# Side-chain substitutions in a minibinder against an ATP-binding protein

The target is an ATP-binding protein.

Target sequence: MRIPFKEFVKKEMEDAAVLIACGLPATNKTETMEVVARLKGYAMLRTDLIRKEVLKNEDIFDEKVAANMDKRRLVYDAMFSRADDLASQGKGVIMDATFISQRLRMRAAEVAAKNNKTFIIQQTQCPEEYSLAKISKRTKENYESNALTPQAYFNNKERFEPVDLDMFKRQYPTLSIVHLVVDTASDSDDEWYVIGKVTR

Starting binder sequence: GETYDVAIFEFEEWDLEYIALATVTSFTEDGDEILIIDVTTSEGDFHFTINLSKEEPDGDDPRTYYIYYDDEDDNQFFLVVRRR

The two are predicted to dock like this:
């Protein structure tokens, strides 16, 4: 299949699902989520923004406070708590993070299952040369991932776990799951296409 | 130069791990404000070189910078840098 991404979002995407970003660095993950938020009114949670909020609320220059922060898992726990609150209010929720591992994706699936919402994994995909070129041209305004170098990109690629839908269904048998693959190899969102869709 | 407090974290896959705190004084090189940060911990030695002239301060507190830093060994760090 090859359906224009914006058409798919308008015509086929549910109004109030729990949606996670998934993909390698520099594959336009955040940009696809901004399109969904704009077109469907989803509330968008970003780990990079939550990180700044969490750190502003703590006296991080006190060594005891700073040393304790890693044990609290503050950024992701805050994101999942906010996602749960928003989903319970009937809102569509976007969690814009790397979601490199099935264990982390399972935390997001729990939010969807708890709130009786469809769980959508929106996986972005680009040719490697496109992503590497984008990394070389990054500015602070365009910095949407934790990877800033080609080496970081390849480390993420090595650690990236394939999406395993059977794992989610074993844990949450009644959860409706949609796995989307979006070709984002363009700087224009008019040139993005849904190239895969698996529903479980 | 200016004196900064620095909080240093390393990224885990999905969260931050504390490394160290430091206090450093900047210097000027070719018109740019530079920080060199060296810390020794029980887990190892860490070195950072930051060109603050190429970073943007926080919009709410212009003394503070939130810096993503990747080293040569592909380790990812997050530094919070605040002018005293």

All structures and binding effects described here are computed predictions, not experimental measurements.

1. The first mutant changes the binder's Phe11 to Ile, with the starting design as the baseline. Phe11 sits in strand 1 and rests against the target's Arg51 and Asn146. Predicted affinity improves greatly, and this mutant becomes the baseline. Ile11 keeps only the Arg51 contact, but the binder's Phe9 now reaches target Met69, and its Trp14 reaches target Thr47 and Met79. A more compact hydrophobic side chain may let these neighbors settle closer to the target.

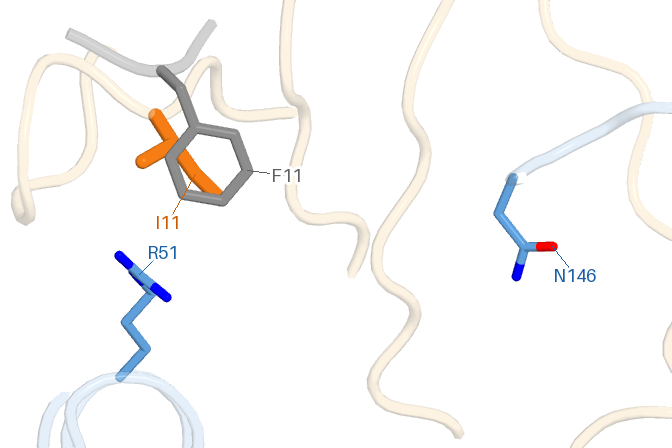
Phe11 to Ile beside target Arg51 and Asn146, with the old side chain in gray, the new one in orange and target residues in blue. Each close-up shows one of several predicted models, with close polar atoms joined by dashes; the description keeps to bonds found in a majority of the models.

2. Thr49 to Arg alters a strand 4 residue that lies against the target's Tyr143. The mutant is predicted to perform like the baseline and is not carried forward. Arginine touches the same tyrosine, so its extra length and positive charge appear to find no new partner in this model.

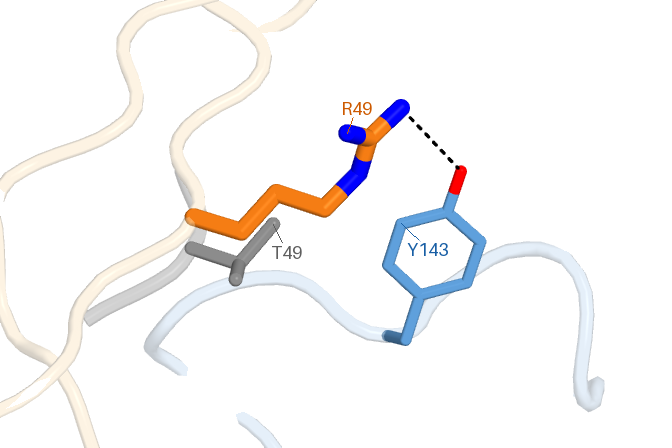
Thr49 to Arg, shown with target Tyr143.

3. Asp70 to Thr changes a strand 5 residue that only grazes the target loop from Ser145 to Leu148. Once the substitution is made, the modelled interaction is strengthened, and Thr70 joins the baseline. It forms a backbone-to-backbone hydrogen bond with target Ser145, and both touches and hydrogen-bonds to Asn146. The binder's Glu55 also gains a hydrogen bond to Ser145. Threonine is uncharged and well suited to strands, which may help it sit alongside this loop.

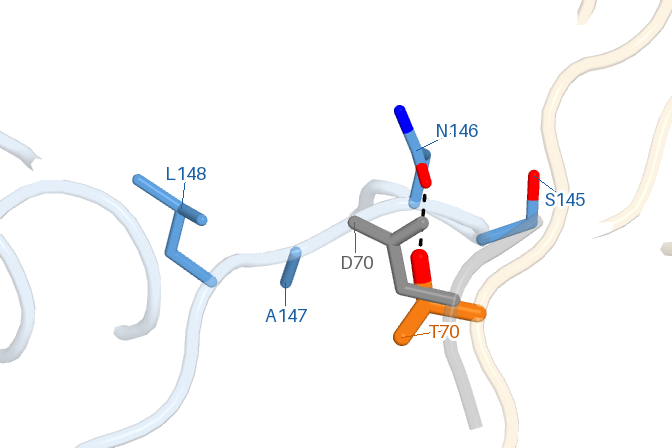
Asp70 to Thr next to target Ser145, Asn146, Ala147 and Leu148.

4. Phe78 to Val replaces a strand 6 ring that contacts the target's helical residues Arg51, Lys52 and Leu55. The predicted interaction is essentially unaffected, and the baseline stands. Valine touches only Leu55, while the binder's Tyr66 gains contact with that leucine and its Phe9 with target Ile60. These gains may offset the missing ring and the loss of Thr70's hydrogen bonds to the target loop.

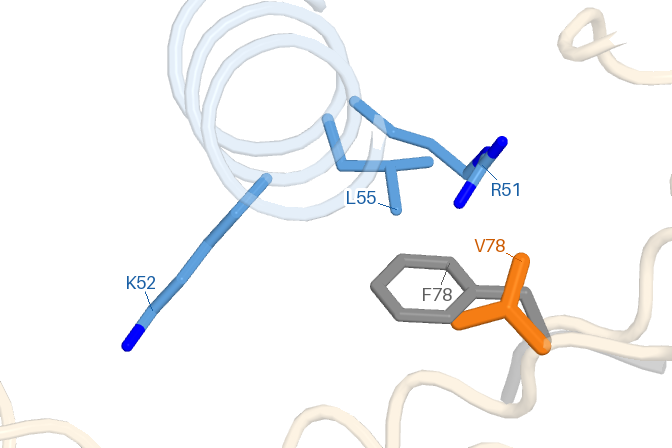
Phe78 to Val beside target Arg51, Lys52 and Leu55.

5. Phe78 to Leu replaces the same ring, again lying against target Arg51, Lys52 and Leu55. Computed affinity stays at about the baseline level, so Phe78 remains. Leucine reaches Arg51 and Leu55, and the binder's Phe9 and Tyr66 gain the same contacts as with valine. Every side chain tried here covers target Leu55, suggesting that a hydrophobic contact is enough and aromatic character is optional.

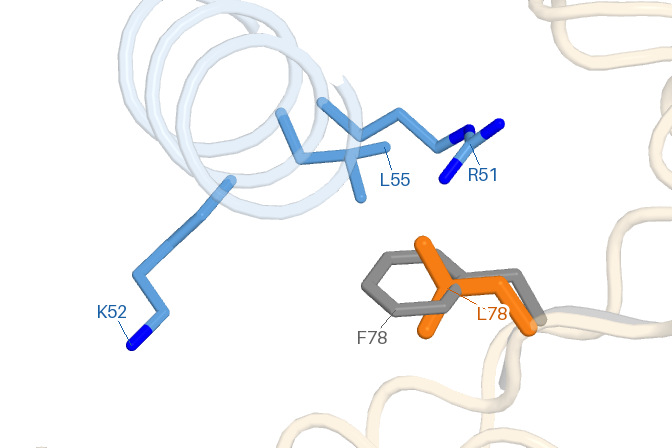
Phe78 to Leu beside target Arg51, Lys52 and Leu55.

6. This mutant combines Thr49 to Arg, Asp71 to Gln, Asp74 to Gly and Phe78 to Val. In the baseline, Thr49 brushes target Tyr143, and Asp71 in strand 5 has no steady partner. Asp74 in strand 6 touches target Ala152 and hydrogen-bonds to Asn155, while Phe78 covers target Arg51, Lys52 and Leu55. The mutant is predicted to outperform the baseline, and all four substitutions are kept. Arg49 forms a salt bridge with target Glu144, and the Gln71 backbone hydrogen-bonds to target Thr149. Gly74 makes little contact, and Val78 stays against target Leu55. The new polar links may contribute, but no single substitution can take the credit, and Arg49 and Val78 were each neutral when tried alone.

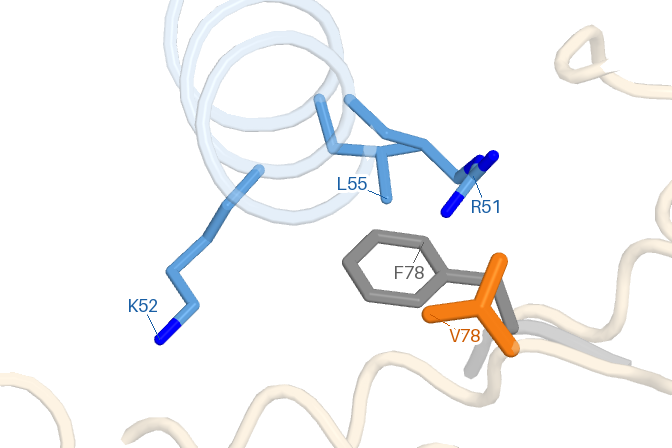
Phe78 to Val, one of this mutant's substitutions, with target Arg51, Lys52 and Leu55.

7. Ile11 to Gln puts a polar side chain where isoleucine leans on the target's Arg51. With this substitution, the modelled interaction is weakened, and Ile11 stays. Glutamine still touches Arg51, but packing is lost between binder Leu16 and target Met69, and between binder Tyr68 and target Asp48. A compact, branched hydrophobe probably supports the surrounding interface better than a flexible amide does.

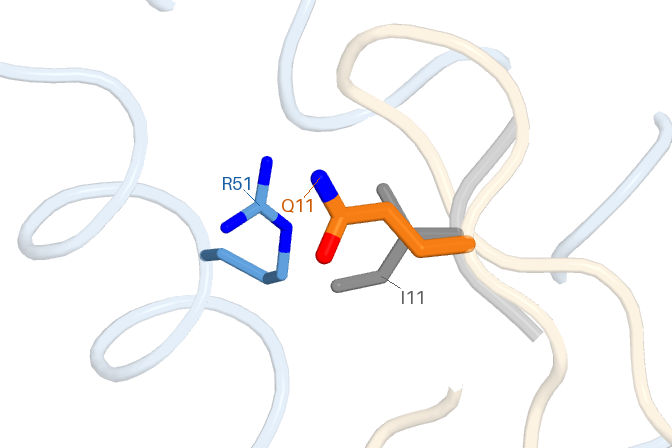
Ile11 to Gln next to target Arg51.

8. Tyr18 to Pro changes a strand 2 residue that lies across the target's Glu63, Ala66 and Ala67. Tyr18 also hydrogen-bonds to Glu63 and, through its backbone, to target Asp70. The predicted interaction suffers greatly, and the mutant is dropped. Proline touches only Asp70, and the binder's Phe9 and Leu16 lose contact with target Ala66 and Met69, respectively. The likely causes are the missing aromatic surface and a distorted strand, since proline restricts the backbone and has no amide hydrogen.

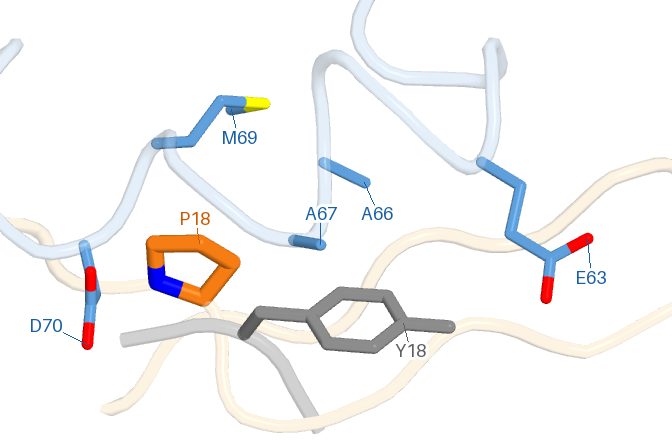
Tyr18 to Pro with target Glu63, Ala66, Ala67, Met69 and Asp70.

9. Tyr66 to Ile swaps a strand 5 ring that rests on the target's Lys52, Leu55 and Lys56. Predicted affinity is about the same, and the baseline is unchanged. Isoleucine leaves Leu55 but still meets the lysines, whose long hydrocarbon stems can apparently accept an aliphatic partner as readily as an aromatic one.

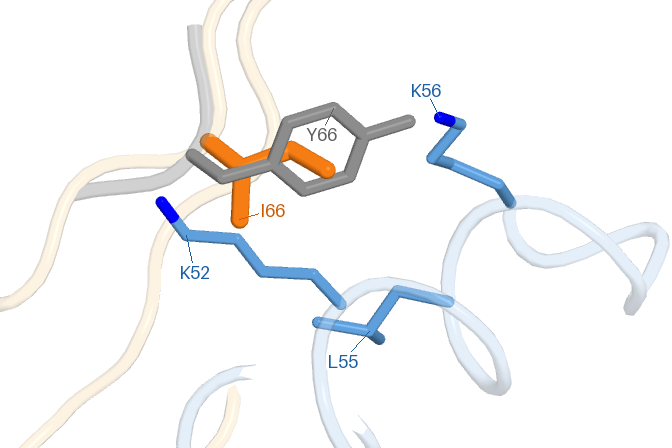
Tyr66 to Ile beside target Lys52, Leu55 and Lys56.

10. Arg49 to His changes the strand 4 residue that forms a salt bridge with target Glu144. The mutant is expected to bind much like the baseline, which keeps Arg49. Histidine makes no steady contact with the target, so the salt bridge seems to add little, as is common for charge pairs exposed to water.

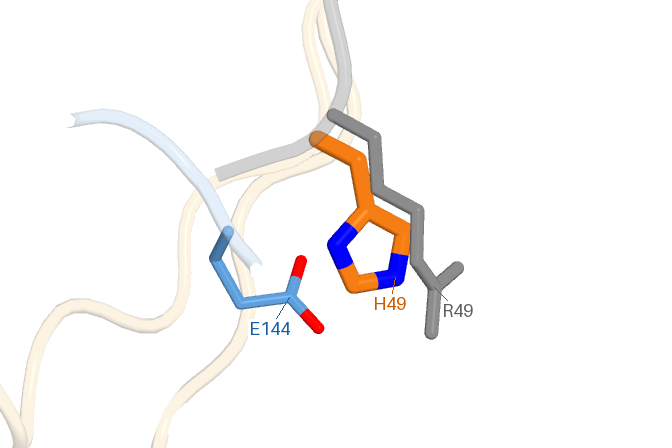
Arg49 to His, shown with target Glu144.

11. Tyr66 to Arg returns to the ring that covers target Lys52, Leu55 and Lys56. Once the substitution is made, the computed interaction is roughly preserved, and Tyr66 stays. Arginine brings its positive charge close to the lysines, but it still touches Lys52 and Leu55 and gains a backbone hydrogen bond to target Asn142. Elsewhere, binder Glu12 pairs with target Arg159. These additions may balance any repulsion.

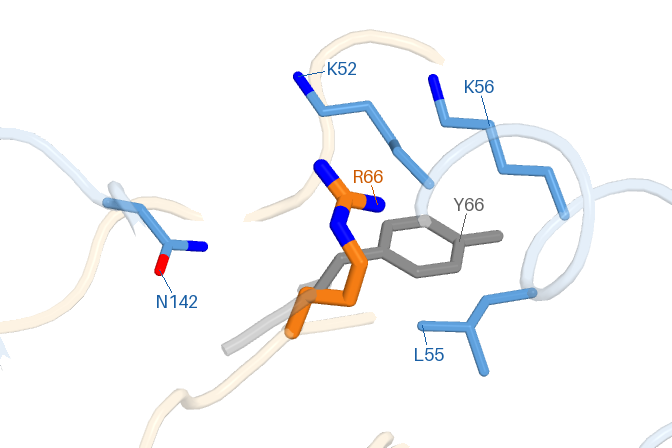
Tyr66 to Arg with target Lys52, Leu55, Lys56 and Asn142.

12. Gln76 to Met alters a strand 6 residue in only glancing contact with target Leu148. The modelled interaction is largely unaffected, and the substitution is not kept. Methionine finds no lasting partner, which suggests that this position contributes little in the current baseline.

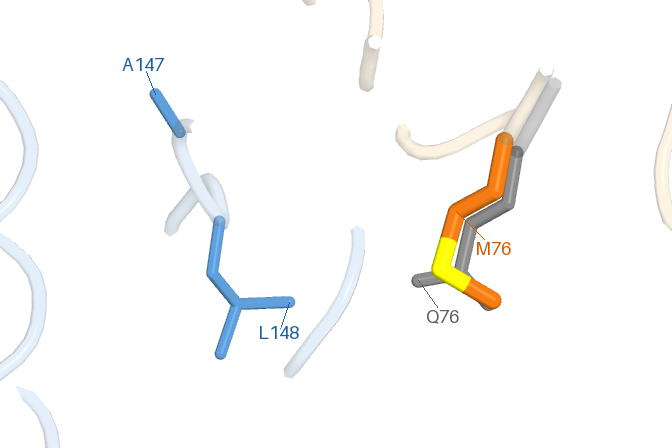
Gln76 to Met near target Ala147 and Leu148.

13. Tyr18 to Phe removes the hydroxyl from the ring that spans target Glu63, Ala66 and Ala67 and hydrogen-bonds to Glu63. Predicted affinity is retained, and the baseline keeps tyrosine. Phenylalanine covers the same residues without the hydrogen bonds to target Glu63 and Asp70. Set beside the proline result, this suggests that ring packing and a regular strand matter more than those bonds.

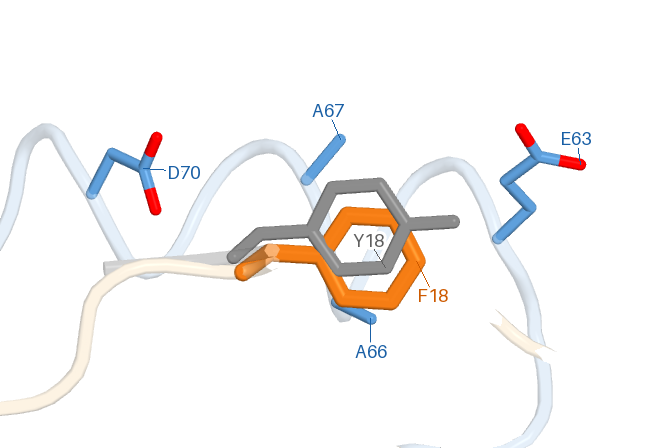
Tyr18 to Phe with target Glu63, Ala66, Ala67 and Asp70.

14. This mutant combines Trp14 to Asp, Glu55 to His, Tyr68 to Asp and Glu72 to Pro. Trp14 extends from a loop into a largely hydrophobic pocket formed by target Thr47, Tyr76, Met79, Phe80, Ala97, Phe99 and Leu104. Tyr68 in strand 5 touches and hydrogen-bonds to target Asp48 and Arg51. Among the loop glutamates, Glu55 hydrogen-bonds to target Ser145, and Glu72 skims target Thr149 and Gln151. The mutant is predicted to perform like the baseline and is not adopted. Asp14 hydrogen-bonds to target Thr47, Tyr76 and Thr98, Asp68 touches target Ala147, and His55 and Pro72 make little or no contact. The new hydrogen bonds, plus a salt bridge from binder Glu12 to target Arg159, may make up for lost packing, though the individual effects cannot be separated.

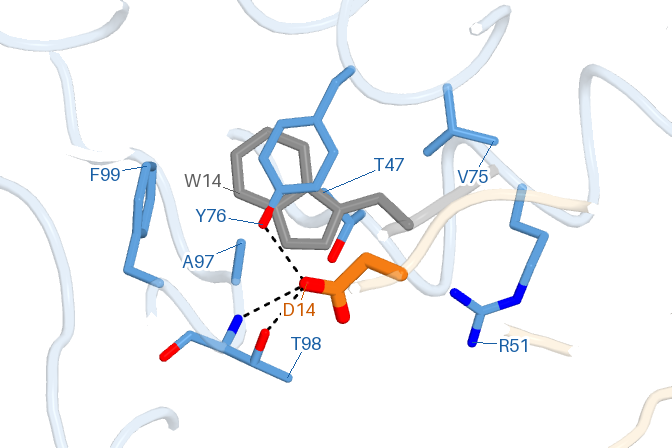
Trp14 to Asp among target Thr47, Arg51, Val75, Tyr76, Ala97, Thr98 and Phe99.

15. Asn51 to Lys changes a binder residue in strand 4 that just reaches target Glu144 and Ser145. With lysine in place, the predicted interaction is preserved, and the baseline stands. The new side chain only brushes target Tyr143 and Glu144 and forms no salt bridge, which probably explains why the added charge makes little difference.

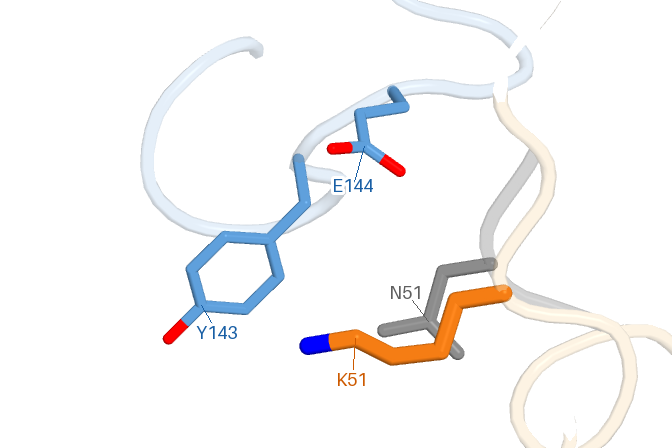
Asn51 to Lys near target Tyr143 and Glu144.

16. Trp14 to Thr changes only the loop residue that occupies the pocket around target Tyr76, Met79 and Phe99. The modelled interaction suffers, and Trp14 stays. Threonine touches target Thr47 and hydrogen-bonds to Tyr76, but no longer reaches Met79, Phe80, Ala97, Phe99 or Leu104. The binder's Asp15 also loses its hydrogen bond to the backbone of target Leu74. Threonine seems to give up the large ring's packing without the compensating polar network seen in the Asp14 combination.

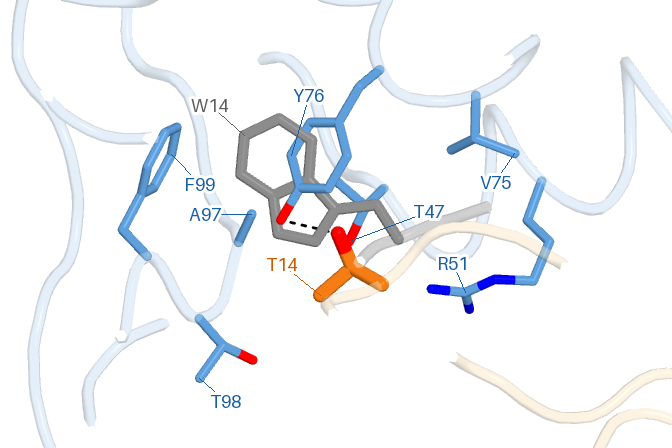
Trp14 to Thr among target Thr47, Arg51, Val75, Tyr76, Ala97, Thr98 and Phe99.

17. This mutant combines Ile11 to Val, Leu16 to Phe, Glu72 to Gly and Asp73 to Asn. Ile11 touches target Arg51, and Leu16 in strand 2 sits against target Arg51, Leu55 and Met69. In a binder loop, Glu72 grazes target Thr149 and Gln151, and the Asp73 backbone hydrogen-bonds to target Asn155. Predicted affinity is diminished, and none of the substitutions is kept. Val11 still meets Arg51, and Phe16 adds contacts with target Val54 and Val75. Gly72 remains peripheral, while Asn73 loses the hydrogen bond. That loss, crowding by Phe16 or a looser loop could be responsible, but the contacts do not settle it.

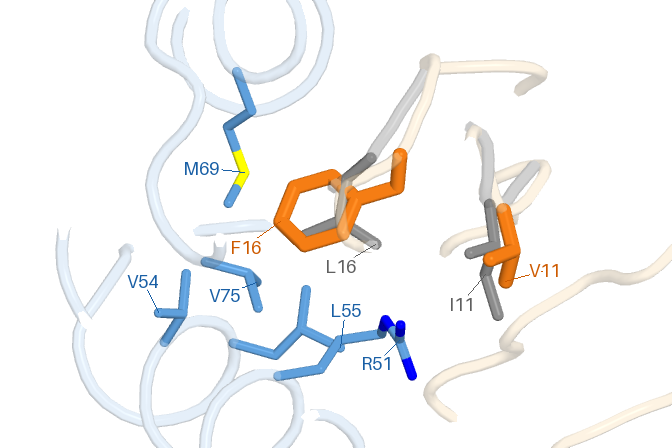
Leu16 to Phe and Ile11 to Val with target Arg51, Val54, Leu55, Met69 and Val75.

The best design overall is mutant 6, which carries Phe11 to Ile, Thr49 to Arg, Asp70 to Thr, Asp71 to Gln, Asp74 to Gly and Phe78 to Val. It is predicted to bind far better than the starting design, and its interface is modelled with confidence.

Final binder sequence: GETYDVAIFEIEEWDLEYIALATVTSFTEDGDEILIIDVTTSEGDFHFRINLSKEEPDGDDPRTYYIYYTQEDGNQFVLVVRRR

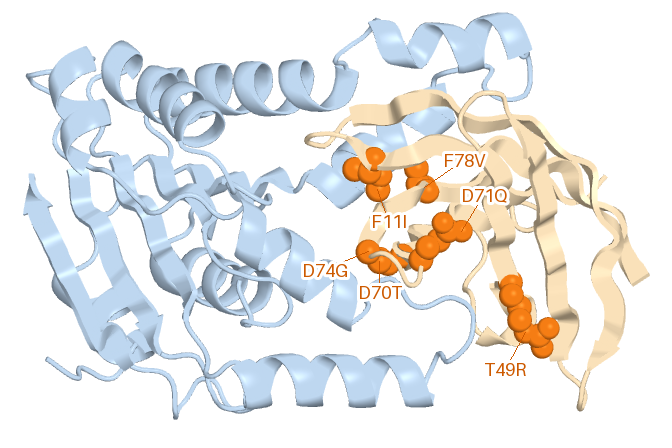
The whole final complex, with the target in pale blue, the binder in pale orange and side chains that differ from the start as orange spheres.

Against this target, the predictions favor an interface built around binder positions 11, 14 and 18. Position 11 does best with a compact, branched hydrophobe against target Arg51, with isoleucine ahead of both phenylalanine and glutamine. Position 14 favors tryptophan over threonine in the pocket around target Tyr76, while aspartate is tolerated in the one combination that includes it. Position 18 suits an aromatic ring, tyrosine or phenylalanine, over target Glu63, Ala66 and Ala67. Around these, the binder's Phe9, Leu16, Val78 and Val80 cover the hydrophobic surface formed by target Leu55, Ile60, Phe61 and Met69.

Along the target's loop from Glu144 to Thr149, the predictions favor threonine over aspartate at binder position 70, with a further gain when Arg49, Gln71, Gly74 and Val78 are introduced together. Binder positions 49, 51, 66, 76 and 78 accept the single substitutions tried with little predicted effect, so an extra salt bridge or contact there is weak evidence of a better design. The changes to avoid are proline at 18, phenylalanine or glutamine at 11, threonine at 14, and the combination of Val11, Phe16, Gly72 and Asn73.